The target is ATP synthase subunit delta from Acidobacteriota, possibly a single domain of it.

Target sequence: MAQAAASRYARALADLVLDPARGLSPETAAGELAVFEGAMAGSSELGNVLLSPAVTPARKRAVIARLGSAMGMSRLVRNFLYVVIDHRRTALLPEIRTAFQALIDERTGALEAGVDAARELPGQQKDHVTARLSQLTGKKVRCKFAVDESLIGGMLARIGSTIYDGSVRGQLEALRRRLTD

Starting binder sequence: SRKKRLKREALGYADELMSLLDQLETAGGAEAKRLRKQAMRTWILLTRTVDKVDVIEIKQAINHYDHHGHDDDD

Backbone model:
Amino acid sequence: MAQAAASRYARALADLVLDPARGLSPETAAGELAVFEGAMAGSSELGNVLLSPAVTPARKRAVIARLGSAMGMSRLVRNFLYVVIDHRRTALLPEIRTAFQALIDERTGALEAGVDAARELPGQQKDHVTARLSQLTGKKVRCKFAVDESLIGGMLARIGSTIYDGSVRGQLEALRRRLTD
Amino acid sequence: SRKKRLKREALGYADELMSLLDQLETAGGAEAKRLRKQAMRTWILLTRTVDKVDVIEIKQAINHYDHHGHDDDD
């Protein structure tokens, strides 16, 4: 039930965000949800107010309006949060955000890649890895980087079911050959 | 409208499912197996159709605040 409900809200938001007439990028909408979720997690008072059945929906919406204005939140995301409040689904927001990101990735053809490295990568190297994976796949790639000290050396990238042993140019070219087959 | 069409479709699946459940009360053997399989398919179609209606209603609720909610913020 909770996963099915979260999916319906995520599909509704994704449909609206991906309408070209809206002019809001999916990345901006996802970022706004993430910042709002972080604000709830970082403030027990805010979380208690928004989750409390003793607080009226109108008062919860007023809190969201003030926080959204302070954050520069888009009207679409603000209105979405109002509906989540009105339907008493605030506790589902993390699941909704996860499902929303998955739908955006699916509908835009973007790929999520997990990249494990033996040590933390510098930001410039992270950008190079992201650019290389996008070039190899021919698609926009969103990377999540993690440190796994059990790796003997280099890095390990996962895109879908494909695992790439992270080494320099030669292994990236081998990956490219496999992806174009 | 698309929402009205989907609601009619869902009601049709619900009526079919109720009829299949009535028939299952007296069915046995191979006929009961066939009816259960058909009821499962009808249930899946019903739930998919209801999900589509729910998504439309959520989008309509979001869009409602574009006309009414911003007036209250002034």

Every structure and every effect on binding described here is predicted by computation, not measured.

The binder mutant G12→K + D51→S + Q60→E scores level with the starting design, which remains the parent. Serine at 51, in helix 2, gives up a salt bridge to target R8 and only grazes it as the pose shifts. Positions 12 and 60 make no lasting contact either way, so that bridge appears dispensable here.

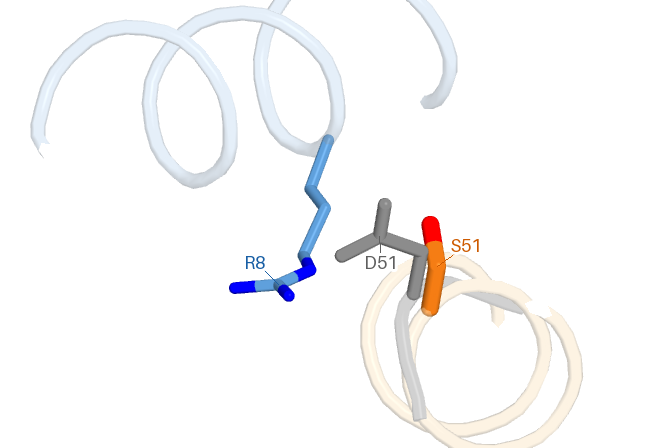
D51→S beside target R8, with the old binder laid onto the new pose, the old side chain gray, the new one orange and the target's residues blue. These views use one predicted model apiece and draw its polar contacts as dashes; the discussion ignores those that don't recur across predictions.

D54→E + I58→V + N63→E + D66→T scores below the parent. In a shifted pose, binder E54 still pairs with target R8, but the shorter V58 no longer packs against it. The salt bridge to target R22 passes from binder position 66 to 63. Reduced packing at 58 is one plausible cost.

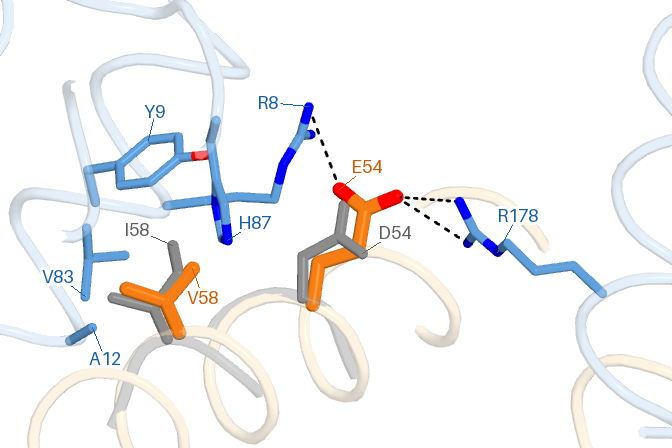
I58→V and D54→E near target R8, Y9 and A12, with the old binder laid onto the new pose.

D54→G + I58→K + I62→L + H70→R scores far below the parent and yields no reliable pose. In the parent, I58 rests on target R8, Y9 and A12, and I62 on target L16, N79, F80 and V83. Lysine may bury a charge beside target R8 just as glycine removes an acidic partner and loosens the helix.

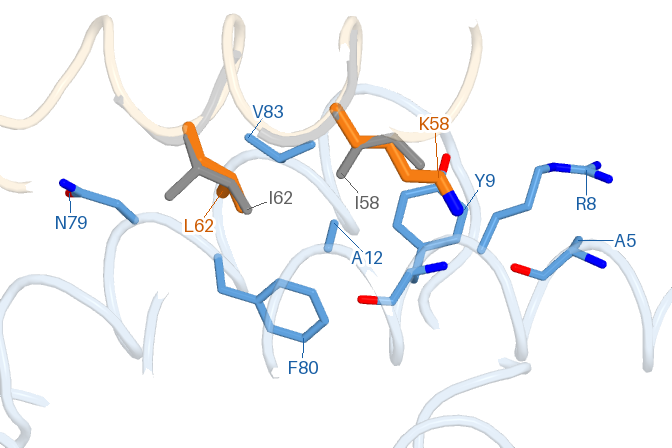
I62→L and I58→K laid onto the parent's pose, near target R8, Y9, F80 and V83.

With D51→E + A61→L + N63→Q + Y65→M, the binder scores below the parent. Its placement is uncertain, leaving only the old contacts as a guide. Methionine cannot reproduce the hydrogen bond from binder Y65 to target D86, and leucine may crowd the spot where A61 meets target V83.

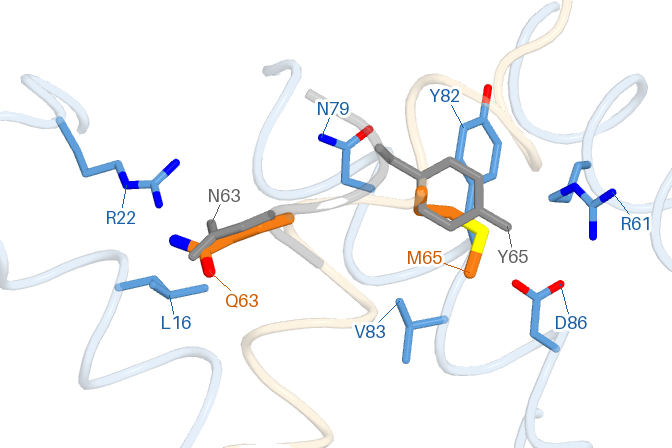
Y65→M and N63→Q laid onto the parent's pose, near target R22, Y82 and D86.

V55→E + N63→Q + Y65→H scores far below the parent, again without a dependable pose. Glutamate puts a charge where valine lay against target R8, R11 and A12. Histidine probably covers less of the target surface around R61, N79, Y82 and V83 than tyrosine does.

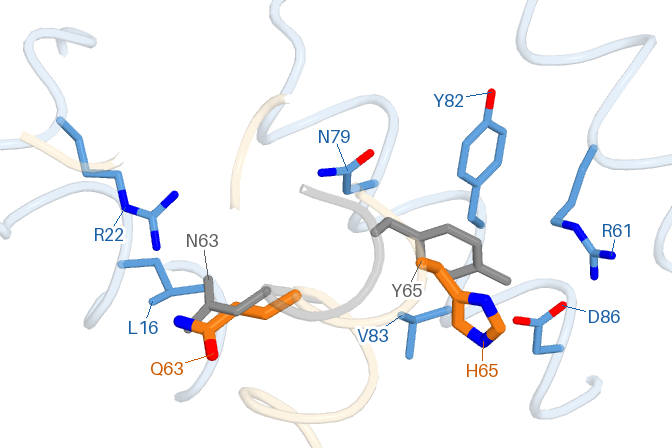
Y65→H and N63→Q laid onto the parent's pose, near target R22, Y82 and D86.

D22→E + R36→E + Q60→E + H68→D scores far above the parent and replaces it. Of the new residues, only E22 reaches the target, brushing its R169. The pose shifts, however, and binder L11 in helix 1 now packs against target R176, L179 and T180. Added negative charge may suit this arginine-rich surface, but the swaps' own contacts do not explain the gain.

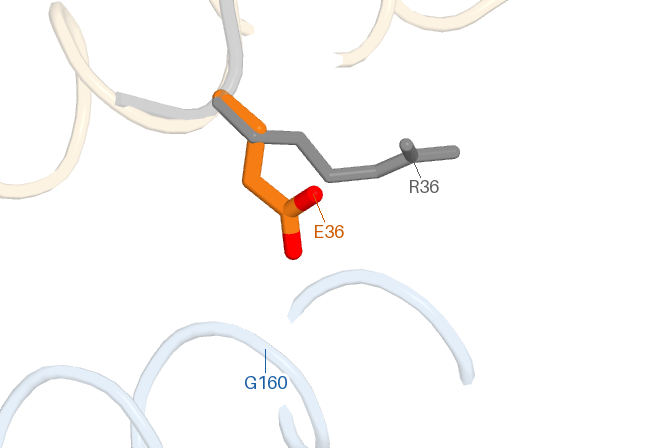
R36→E with target G160, the old binder laid onto the new pose.

M18→L + Q23→E + W43→F + I44→R scores below this new parent. Binder M18 lay against target R169 and L172, and W43 against target I159, and neither replacement holds those contacts. Binder L11 also disengages as the pose moves, suggesting that the reach of methionine or tryptophan helps seat the binder.

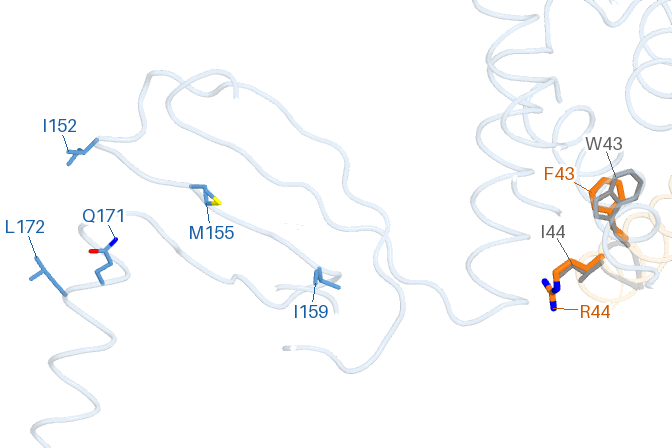
W43→F and I44→R near target M155, I159 and L172.

The mutant L11→K + D15→L + E25→D + I58→M scores far below the parent. M58 keeps isoleucine's partners, but helix 1 loses the packing at position 11 and the salt bridges from 15 to target R176 and from 25 to target R169. Binder L17 and M18 also leave target L172, so the damage probably lies in helix 1.

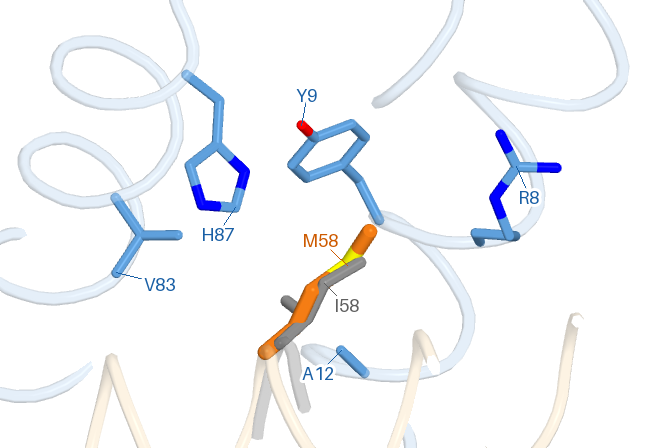
I58→M beside target R8, Y9 and A12.

M18→Q + E25→F + R48→P + D51→E also scores far below the parent. The packing at 18 disappears, as do the salt bridges from 25 to target R169 and from 51 to target R8. Proline may distort helix 2, whose M40 and W43 part from target I159 in the altered pose.

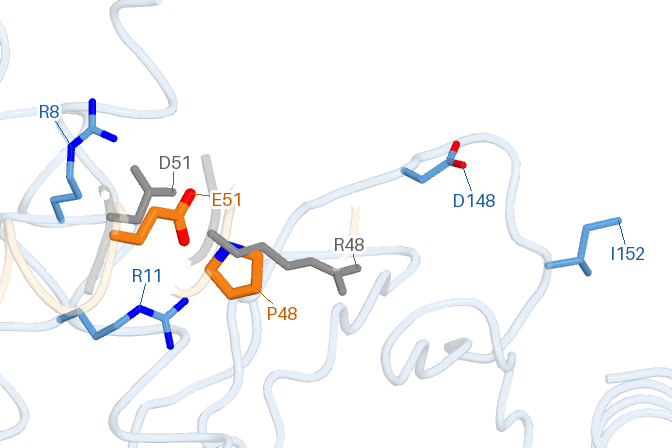
D51→E and R48→P near target R8, R11, D148 and I152.

Carrying L11→F + L17→A + I62→E, the binder scores far below the parent. E62 abandons the largely nonpolar site around target L16, F80 and V83 to pair with target R8, while binder D51 moves to target R75 and R78. F11 and A17 hold no stable contact. The rearrangement suggests that the site tolerates a charge poorly.

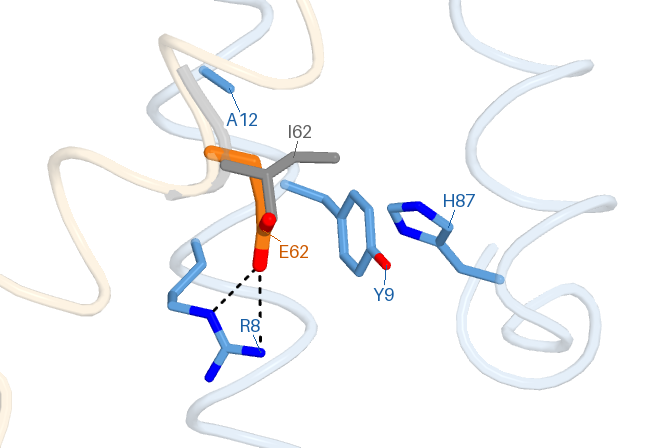
I62→E near target R8 and Y9, with the old binder laid onto the new pose.

D15→E + E25→D + Y65→Q + D66→Y scores far below the parent. Binder D25 still pairs with target R169, but the salt bridges from 15 to target R176 and from 66 to target R22 are gone. Q65 loses tyrosine's contacts with target R61, V83 and D86. New contacts between Y66 and target R75 and L76 apparently cannot compensate.

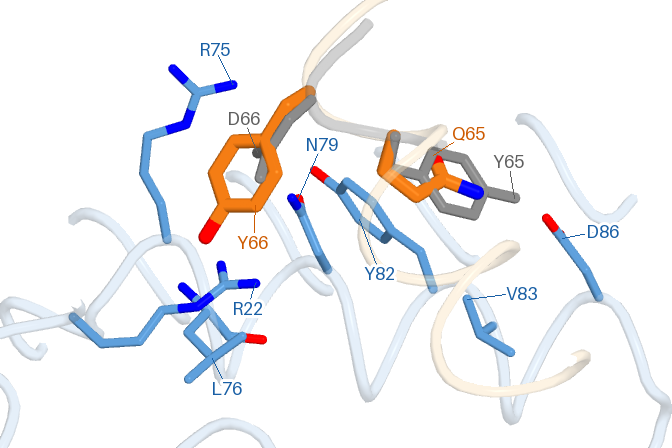
Y65→Q and D66→Y near target R75, L76, N79, Y82 and D86.

A10→L + L11→K + D51→S scores below the parent. Positions 10 and 11 both lose target L179, and S51 only skims target R8. In the shifted pose, binder D15 separates from target R176, and L17 and M18 from target L172. Extra bulk at 10 or a charge at 11 could be dislodging helix 1.

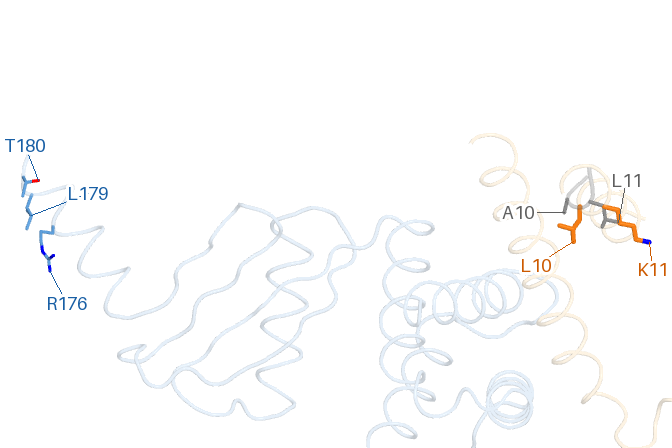
L11→K and A10→L near target R176, L179 and T180.

The combination E36→Q + M40→R + V50→K + Y65→W scores below the parent. Position 40 loses target L156 and I159, and position 50 loses target L175, plausibly because charged side chains suit these nonpolar partners poorly. W65 keeps some of tyrosine's packing but not the hydrogen bond to target D86, and binder L11 comes away.

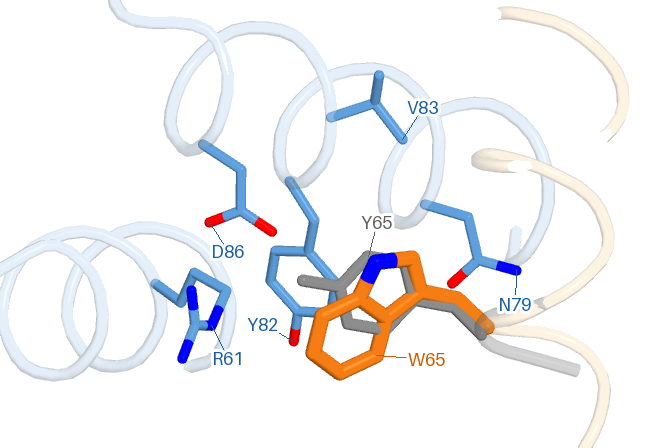
Y65→W among target R61, N79, Y82, V83 and D86.

A10→L + D15→V + D51→M + A61→E likewise scores below the parent. Removing the aspartates costs their salt bridges to target R176 and R8, and binder positions 10 and 11 detach as the pose shifts. E61 gains a hydrogen bond to target H87, seemingly too little to offset these losses.

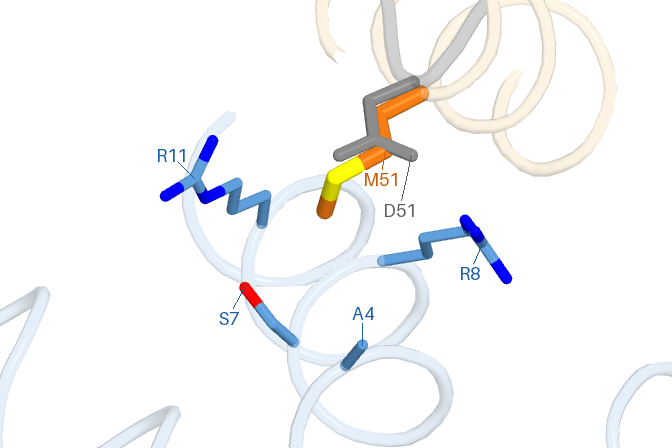
D51→M beside target R8 and R11.

A14→I + E22→D + D68→H scores above the parent and is carried forward. Where alanine hardly reached the target, I14 packs against its L172, L175 and R176, probably filling a gap. Binder D22 forms a salt bridge with target R169, while H68 has no regular partner. Positions 22 and 68 are back to their starting residues, so their earlier swaps appear unnecessary in this background.

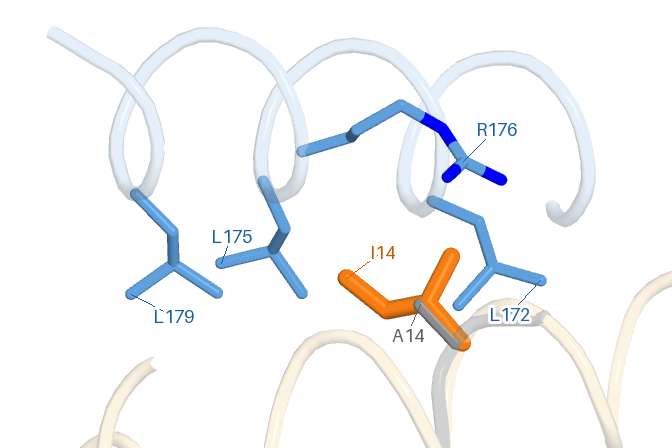
A14→I among target L172, L175, R176 and L179.

I14→A + D51→A + I62→V scores below the parent. Alanine at 14 surrenders isoleucine's packing, and alanine at 51 loses salt bridges to target R8 and R11. V62 keeps the same neighbors as I62. The result is consistent with a benefit from bulk at 14, although no mutant isolates it.

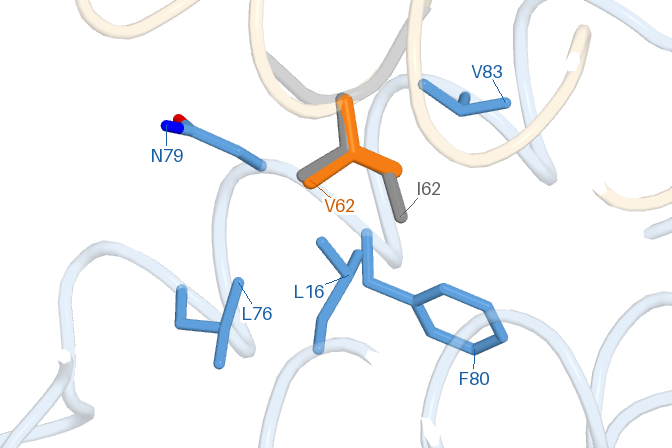
I62→V among target L16, N79, F80 and V83.

The best design overall is the A14→I + E22→D + D68→H mutant, which differs from the start by A14→I + R36→E + Q60→E. It scores far above the start, and its interface is predicted with confidence.

Final binder sequence: SRKKRLKREALGYIDELMSLLDQLETAGGAEAKRLEKQAMRTWILLTRTVDKVDVIEIKEAINHYDHHGHDDDD

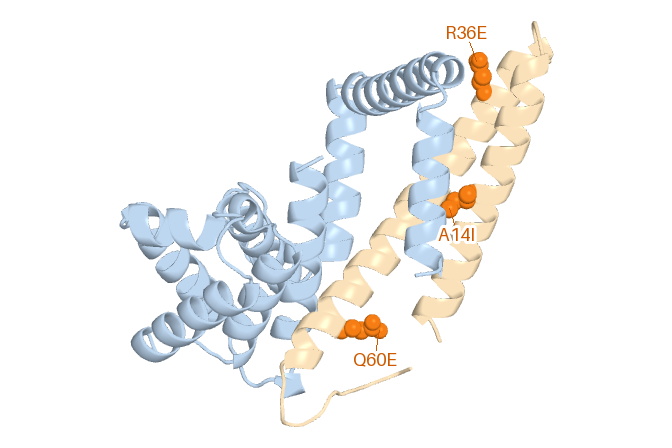
The final complex, with the target pale blue, the binder pale orange and the side chains that differ from the start as orange spheres.

The predictions favor a binder that engages this target with both helices, using nonpolar side chains bordered by acids. On helix 1, L11, I14, L17 and M18 supply sizeable hydrophobic groups for the target stretch from R169 to T180. Binder D15 pairs with target R176, and binder D22 and E25 with target R169.

On helix 2, hydrophobic M40, W43, L46 and V50 cover the region around target M155, L172 and L175. Branched V55, I58 and I62, with small A61, fit the surface around target A12, L16, F80 and V83. Tyrosine is favored at 65, where it both packs and hydrogen-bonds to target D86. Binder D51, D54 and the loop residue D66 meet target arginines, though the bridge at 51 seems dispensable in the starting design. Glutamates at 36 and 60 may help through overall charge.

Because the swaps come in groups, the cautions are inferences. The predictions argue against charges at binder packing positions 11, 40, 50, 55, 58 and 62, against glycine or proline within helix 2, and against replacing binder D15, M18 or Y65.